Designing a minibinder for a Bacillales helix-turn-helix protein

The chemical problem at this site is that aromatic and aliphatic side chains lie among charges and exposed backbone groups. A binder has to cover the greasy parts without burying polar groups unpartnered. The target is a helix-turn-helix domain-containing protein from Bacillales, possibly just one domain of it, and the binder has 65 residues. All structures and binding outcomes here are computed, not measured.

Target sequence: MSKDVLNFPVMYSDPRLLGIFENTAQETREELTQASTFSDQAVQWMKKCVPSFFPTLQQTAEYFEISARTLQHKLKAENTSYNELSIRVRKELAMCYLKKRKYSIGDIAYLLSFSEPSAFHNAFKKWTGLTPGQYRSSINRPS

Starting binder: SALEFYKSQLKKVQEQFFNAPMRYKKAKRRGLTDEEERRFRREFRLLEEIQSALLEKLREEEAKQ

This is the structural model for those sequences.
């Protein structure tokens, strides 16, 4: 948490900046923006795993060194669920990938761990009201 | 079928993408040598290359549908 500020890249530790409340202000902002809820940590972990894979509940529990049941209880205490977080993260990442031309719709489906492209197509339409192809066309169209 | 084979292989690669960072996390707690760090980086690069090849094969098989 606060140690990430101390390990910030060399350019950020510029001596000129050390003489003004920059380090203190930075630490305070990070504490406030790091809203260190367990769900925030799980979301950060999910985003770190992509594009390599999208973690399952069991994999996420294993990463945090707790049982799947304990993981579910922690998220429920924060008024959410693993499925709800997974949908949120997958939706955000799908939109990001659709802006990039190097990924086909099929690539995105498999990178987000859908069993096949049609599953991603249906899920994305459910989440956004548009198919992946329609969404990609809408962001590439000049108005 | 070729499609199901490549899906199965991608799933295995994705499991290794999970397992490798877990081994790295545990090893880092004990302290890593430079050689161990290089080995983890090589493993991760190899997995990325395999994943890319599998995605290409999946695209080819999906186009046959």
């Amino acid at each position: 948490m606060s140690k990430d500020v101390l390990n910030f890249p060399v350019m950020y530790s510029d001596p000129r900046l050390l003489g003004i409340f920059e380090n203190t202000a930075q630490e305070t902002r990070e504490e406030l923006t790091q809203a260190s809820t367990f769900s925030d940590q799980a979301v950060q972990w999910m985003k770190k795993c992509v594009p390599s894979f999208f973690p399952t509940l069991q994999q996420t529990a294993e990463y945090f060194e707790i049982s799947a049941r304990t993981l579910q209880h922690k998220l429920k205490a924060e008024n959410t669920s693993y499925n709800e977080l997974s949908i949120r993260v997958r939706k955000e990442l799908a939109m990001c990938y659709l802006k990039k031309r190097k990924y086909s719709i099929g690539d995105i489906a498999y990178l987000l761990s859908f069993s096949e492209p049609s599953a991603f197509h249906n899920a994305f339409k459910k989440w956004t009201g548009l198919t992946p192809g329609q969404y990609r066309s809408s962001i590439n169209r000049p108005s | 079928s070729a499609l199901e084979f490549y899906k199965s292989q991608l799933k295995k690669v994705q499991e290794q993408f999970f397992n490798a960072p877990m081994r790295y996390k545990k090893a880092k707690r004990r302290g890593l040598t430079d050689e161990e760090e290089r080995r983890f980086r090589r493993e991760f690069r190899l997995l990325e290359e395999i994943q890319s090849a599998l995605l290409e094969k999946l695209r080819e098989e999906e186009a046959k549908q």

Replacements are always in the binder, and each variant is compared with the incumbent, the best design so far.

F18N with L55V is predicted to bind worse than the start. Binder F18 lies against target W45, F53, Q59 and E62, while L55 covers target Y110 and L111. The variant has no reliable placement, but both new side chains are smaller, so lost hydrophobic surface is a plausible cause.

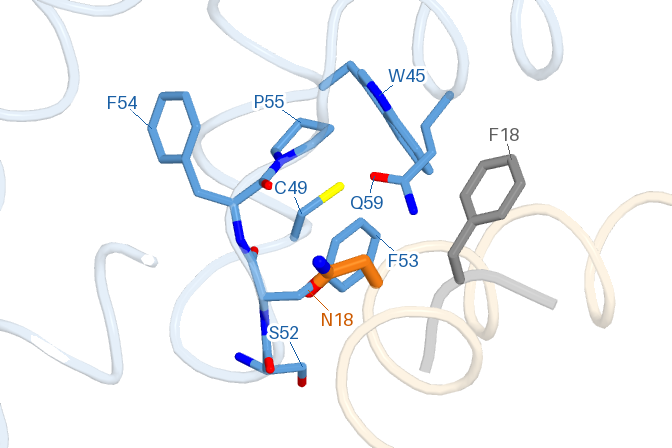
F18N overlaid on the earlier pose near target W45, F53 and Q59, with the old side chain gray, the new one orange and target residues blue. Here and below, any dashes link polar atoms that lie close in one sampled model; the description keeps to bonds found in a majority of the models.

For Q51K with L58I, predicted binding is worse. Binder Q51 hydrogen-bonds to the backbone of target P51 and S52, and L58 rests on target Y110. The model cannot place the variant with confidence. Lysine may be a poor stand-in for the neutral amide, or isoleucine may fit the ring badly.

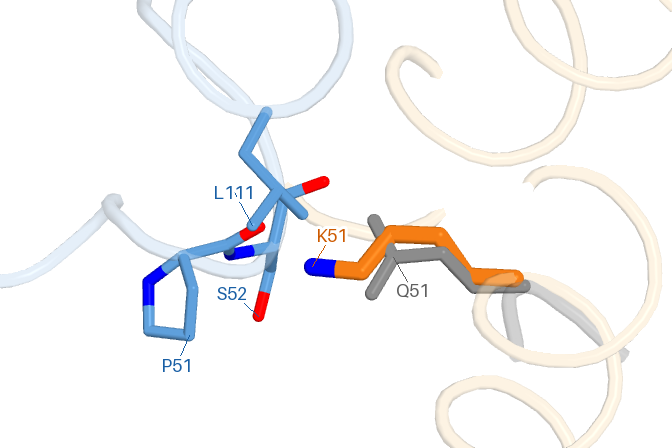
Q51K overlaid on the earlier pose, with target P51, S52 and L111.

L58I with E62T is also predicted to bind worse, and its position is uncertain. Both original residues meet target Y110, with binder E62 hydrogen-bonding to it and touching target P117. Threonine may be too short for that bond, though L58I could equally be responsible.

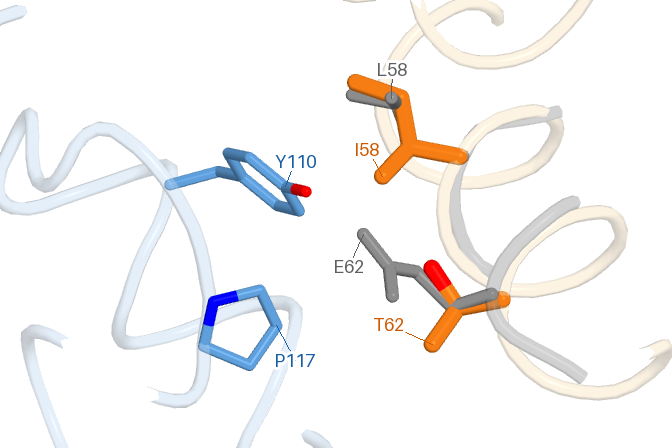
E62T and L58I overlaid on the earlier pose, with target Y110 and P117.

Combining F18S and L58M gives worse predicted binding and no trustworthy complex. Serine has little to offer the target W45 and F53 rings, and methionine puts a more flexible chain where leucine meets target Y110. Their effects cannot be separated.

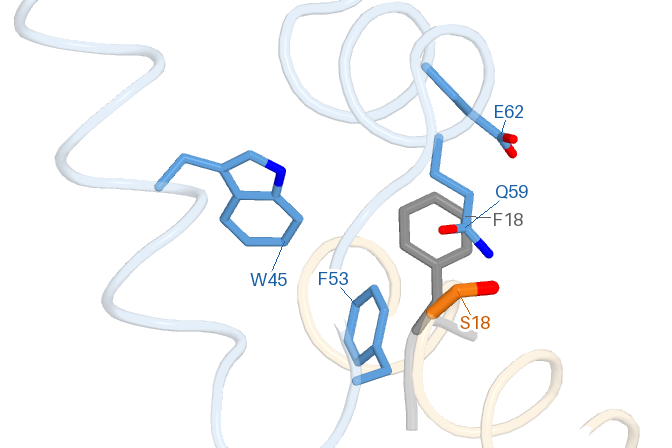
F18S overlaid on the earlier pose, with target W45, F53, Q59 and E62.

F18T with K25A is predicted to bind worse. Besides the ring at 18, this removes a binder lysine that lies along target Y63, hydrogen-bonds to its backbone and forms a salt bridge with target E65. Alanine can form neither polar link, and no clear binding mode emerges.

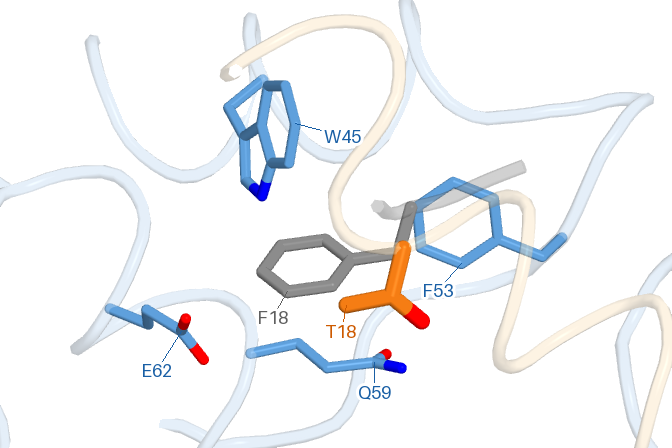
F18T overlaid on the earlier pose, with target W45, F53, Q59 and E62.

The pair L3F and M22E is predicted to bind worse, again without a dependable placement. Binder L3 only grazes target Y110, whereas M22 sits against target Y63. A glutamate there would approach target E62 and E65, so repulsion is one possible explanation.

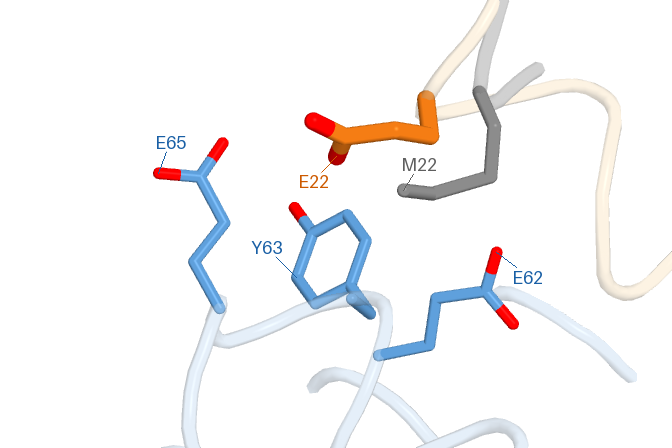
M22E overlaid on the earlier pose, with target E62, Y63 and E65.

With Q14I and F18L, the prediction is worse binding. Binder Q14 touches target F53 and hydrogen-bonds to the backbone of target Y110. Isoleucine cannot make that bond, and leucine at 18 keeps the greasiness but loses the flat ring. The model settles on no convincing arrangement.

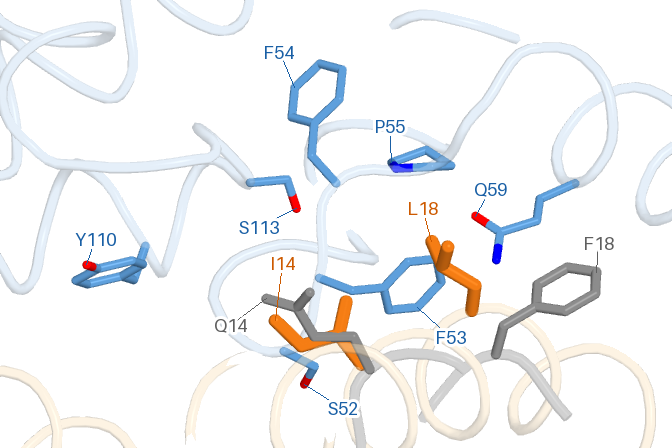
F18L and Q14I overlaid on the earlier pose, with target F53, Q59 and Y110.

K7L with F17Y is predicted to bind worse and docks unreliably. Binder K7 lies on target Y110, bonds to the backbone of target S115 and pairs with target E116, and leucine lacks the amine for those polar links. Tyrosine adds a hydroxyl where F17 meets target S52 and F53, which may be hard to accommodate.

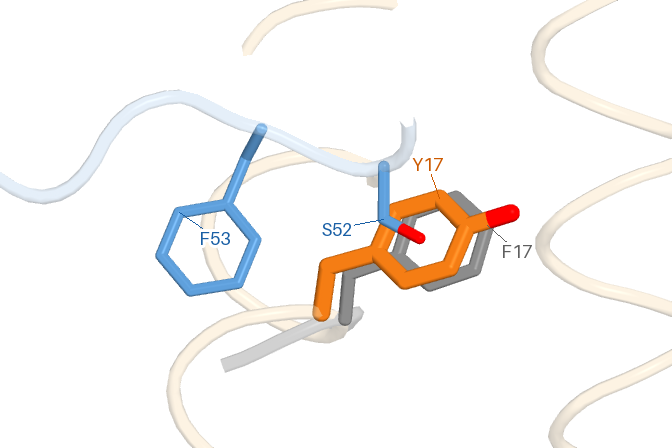
F17Y overlaid on the earlier pose, with target S52 and F53.

E37F is predicted to bind better and becomes the incumbent. The glutamate has no lasting target contact, and the phenylalanine only brushes target F21 and E22. However, the binder shifts, bringing its F40 onto target F21, F44 onto target I20 and Q51 onto target L111. The gain probably owes more to this repositioning than to the new ring's own contacts.

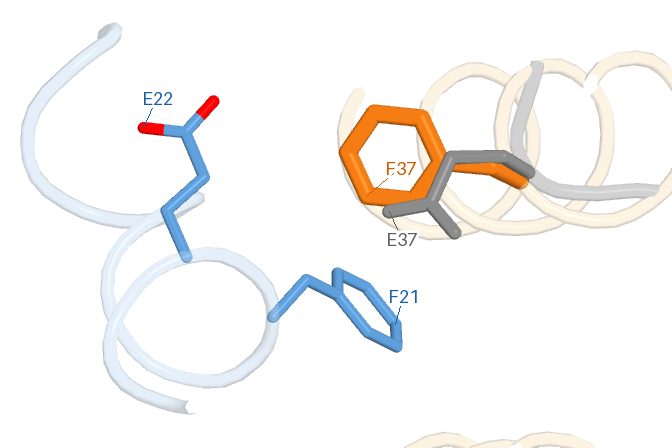
E37F near target F21 and E22, with the old binder overlaid on the new pose.

F44H leaves predicted binding about the same, so it is not kept. Binder F44 covers target I20 and F21, while histidine meets target L17 in a shifted pose that separates binder Q51 from target L111. A more polar ring seems tolerable here.

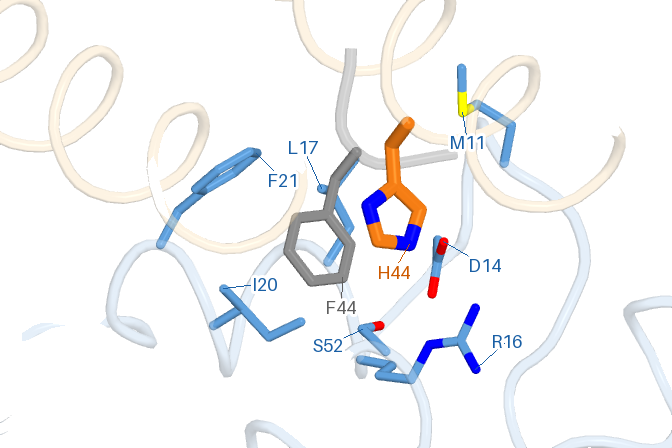
F44H with target L17, I20 and F21.

F40I with L46R is predicted to bind better, and both are carried forward. Binder F40 gives up target F21 and L46 gives up target F8, with neither new residue making a steady contact. As the binder moves, its F44 also leaves target F21, while its P21 reaches target W45. That new contact might help, but the contacts do not really explain the gain.

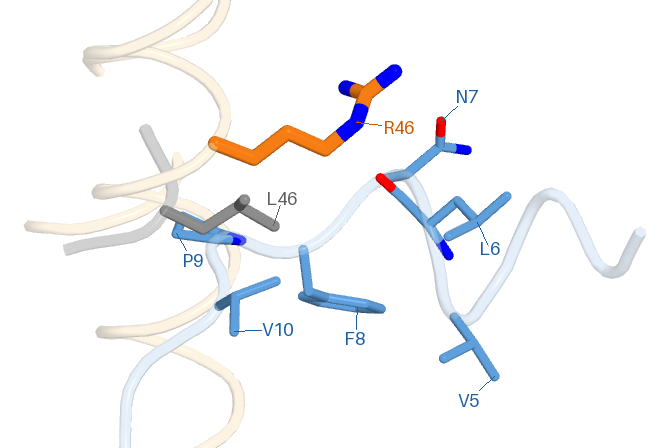
L46R with target N7, F8 and P9.

Q14I alone is predicted to bind far worse. The glutamine's contact with target F53 and its bond to the target Y110 backbone give way to a complex the model cannot resolve. This replacement is damaging even without F18L, perhaps because a branched, nonpolar side chain fits badly against polar backbone.

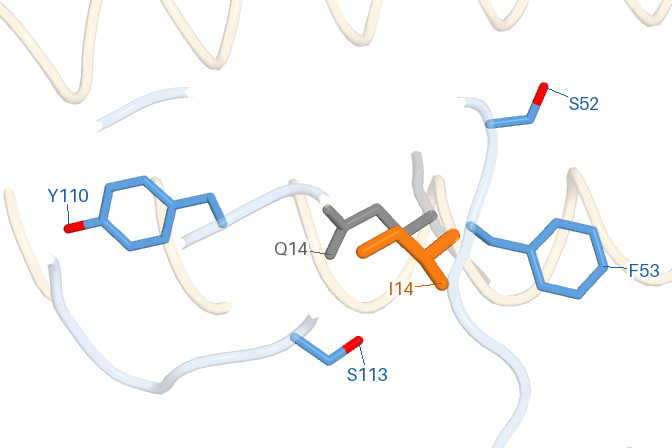
Q14I with target S52, F53, Y110 and S113.

Predicted binding is worse for Y24L with L58F. Binder L24 still touches target F21 as the tyrosine does, but F58 loses the leucine's hold on target Y110. In the altered pose, binder F44 regains target F21, while binder Q14, K25 and Q51 lose polar links to target Y110, E65 and P51, respectively. Those scattered losses suggest a less well seated interface.

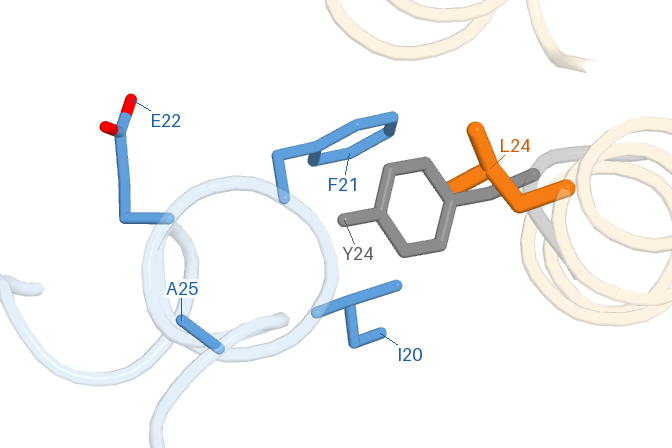
Y24L with target I20, F21, E22 and A25.

F17L with E43F is predicted to bind far worse, with no credible placement. Binder F17 lies against target S52 and F53, whereas E43 has no steady partner. Losing the ring at 17 is the likelier cause, although no variant isolates it.

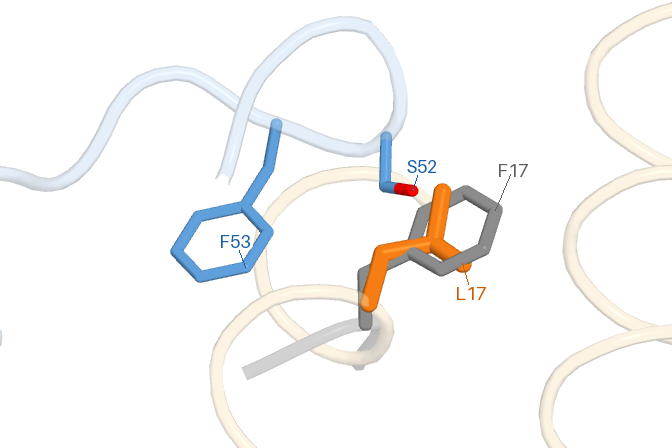
F17L overlaid on the earlier pose, with target S52 and F53.

L55F on its own gives worse predicted binding. Phenylalanine touches target Y110 and L111 just as leucine does, but the binder moves. Its F44 gains target F21, and its Q51 loses the bond to the target P51 backbone. The bulkier side chain may disturb the neighboring fit.

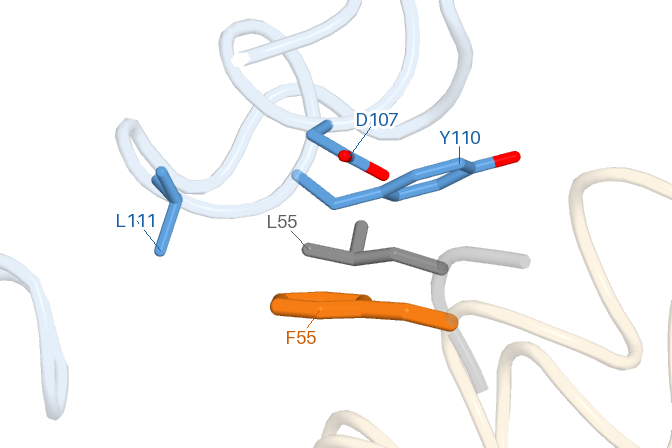
L55F with target D107, Y110 and L111.

R38I makes no appreciable difference to predicted binding and is dropped. Neither side chain holds a steady target contact, which fits that result. The pose adjusts and binder R59 packs against target D107, without evident benefit.

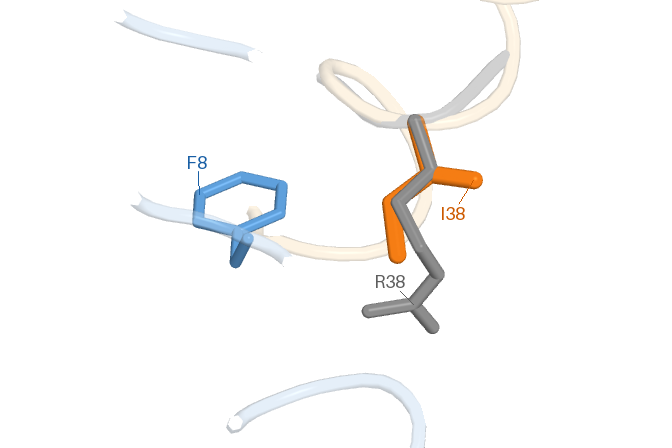
R38I near target F8, with the old binder overlaid on the new pose.

F18K with Q51L is predicted to bind far worse, leaving the complex undefined. A charged chain replaces the ring beside target W45 and F53, and leucine cannot hydrogen-bond to the backbone of target P51 and S52. Either mismatch could account for the loss.

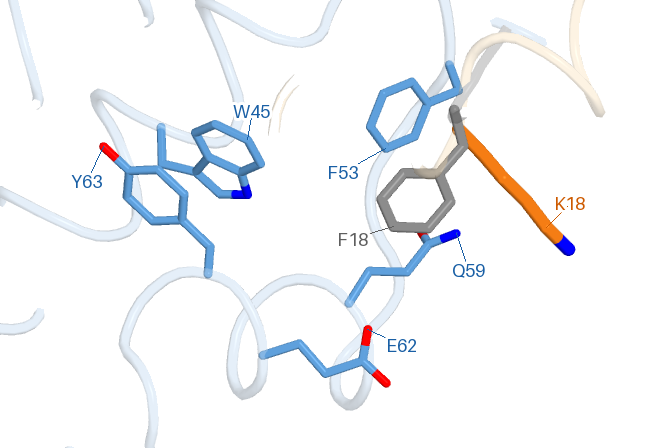
F18K with target W45, F53, Q59, E62 and Y63.

With the reversal F37E, predicted binding is essentially unchanged, and the incumbent keeps F37. The ring by now rests on target F21. Glutamate loses that contact, but binder F44 moves onto F21 and may compensate. A replacement that helps in one background can be dispensable in a later one.

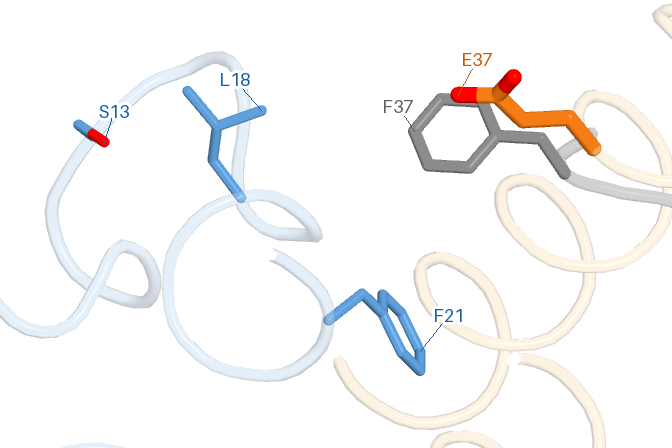
F37E with target S13, L18 and F21.

P21M with R41K is predicted to bind far better and becomes the incumbent. Binder P21 touches only target W45, whereas methionine, in a shifted pose, reaches target I20, W45, C49 and F53. Position 41 moves from target M11 to target F21. A long, flexible, nonpolar chain filling the space among those residues is the natural explanation, but the lysine may share the credit.

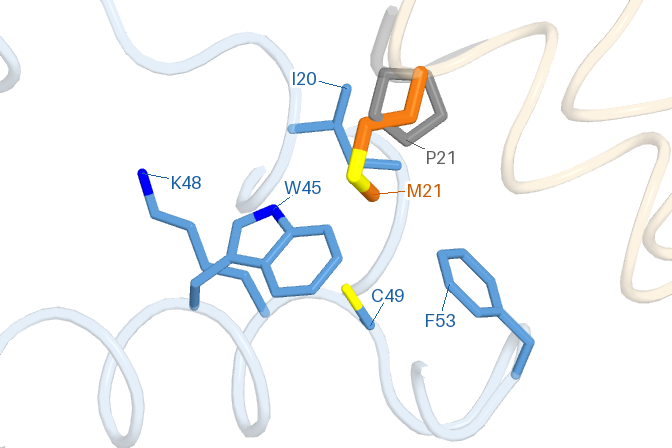
P21M with target I20, W45, K48, C49 and F53.

That variant is the best overall, with a confidently modelled interface and far better predicted binding than the start. It carries P21M, E37F, F40I, R41K and L46R.

Final binder: SALEFYKSQLKKVQEQFFNAMMRYKKAKRRGLTDEEFRRIKREFRRLEEIQSALLEKLREEEAKQ

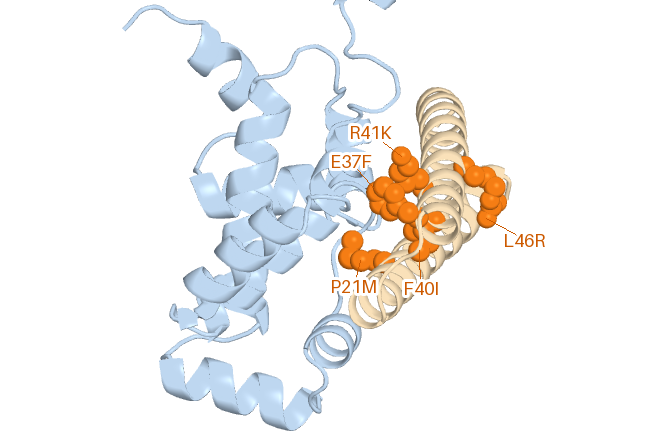
The final complex, with the target pale blue, the binder pale orange and side chains that differ from the start as orange spheres.

The predictions favor hydrophobic coverage around target W45 and F53, supplied by binder F17, F18 and M21, with M22 on target Y63. Every variant changing 17 or 18 is predicted to bind worse, though each has another replacement too. Around target Y110 and L111, they favor binder L10, L55 and L58, and argue against phenylalanine at 55. Target F21 is surrounded by binder Y24, F37, I40, K41 and F44, a more forgiving region where 37 and 44 each accept a polar residue.

The modelled interface also calls for long polar side chains. Binder K7, K25 and Q51 bond to target backbone, and binder E62 bonds to target Y110. Salt bridges join binder K25 and R29 to target E65, K28 to target E27, E48 to target R16 and R59 to target D107. Glutamine is strongly preferred over isoleucine at binder 14, although the final model retains only its contact with target F53, so its hydrogen bond may not be the whole reason. On these predictions, avoid shrinking the central aromatics, making those glutamines greasy or placing an acid near the target's glutamates.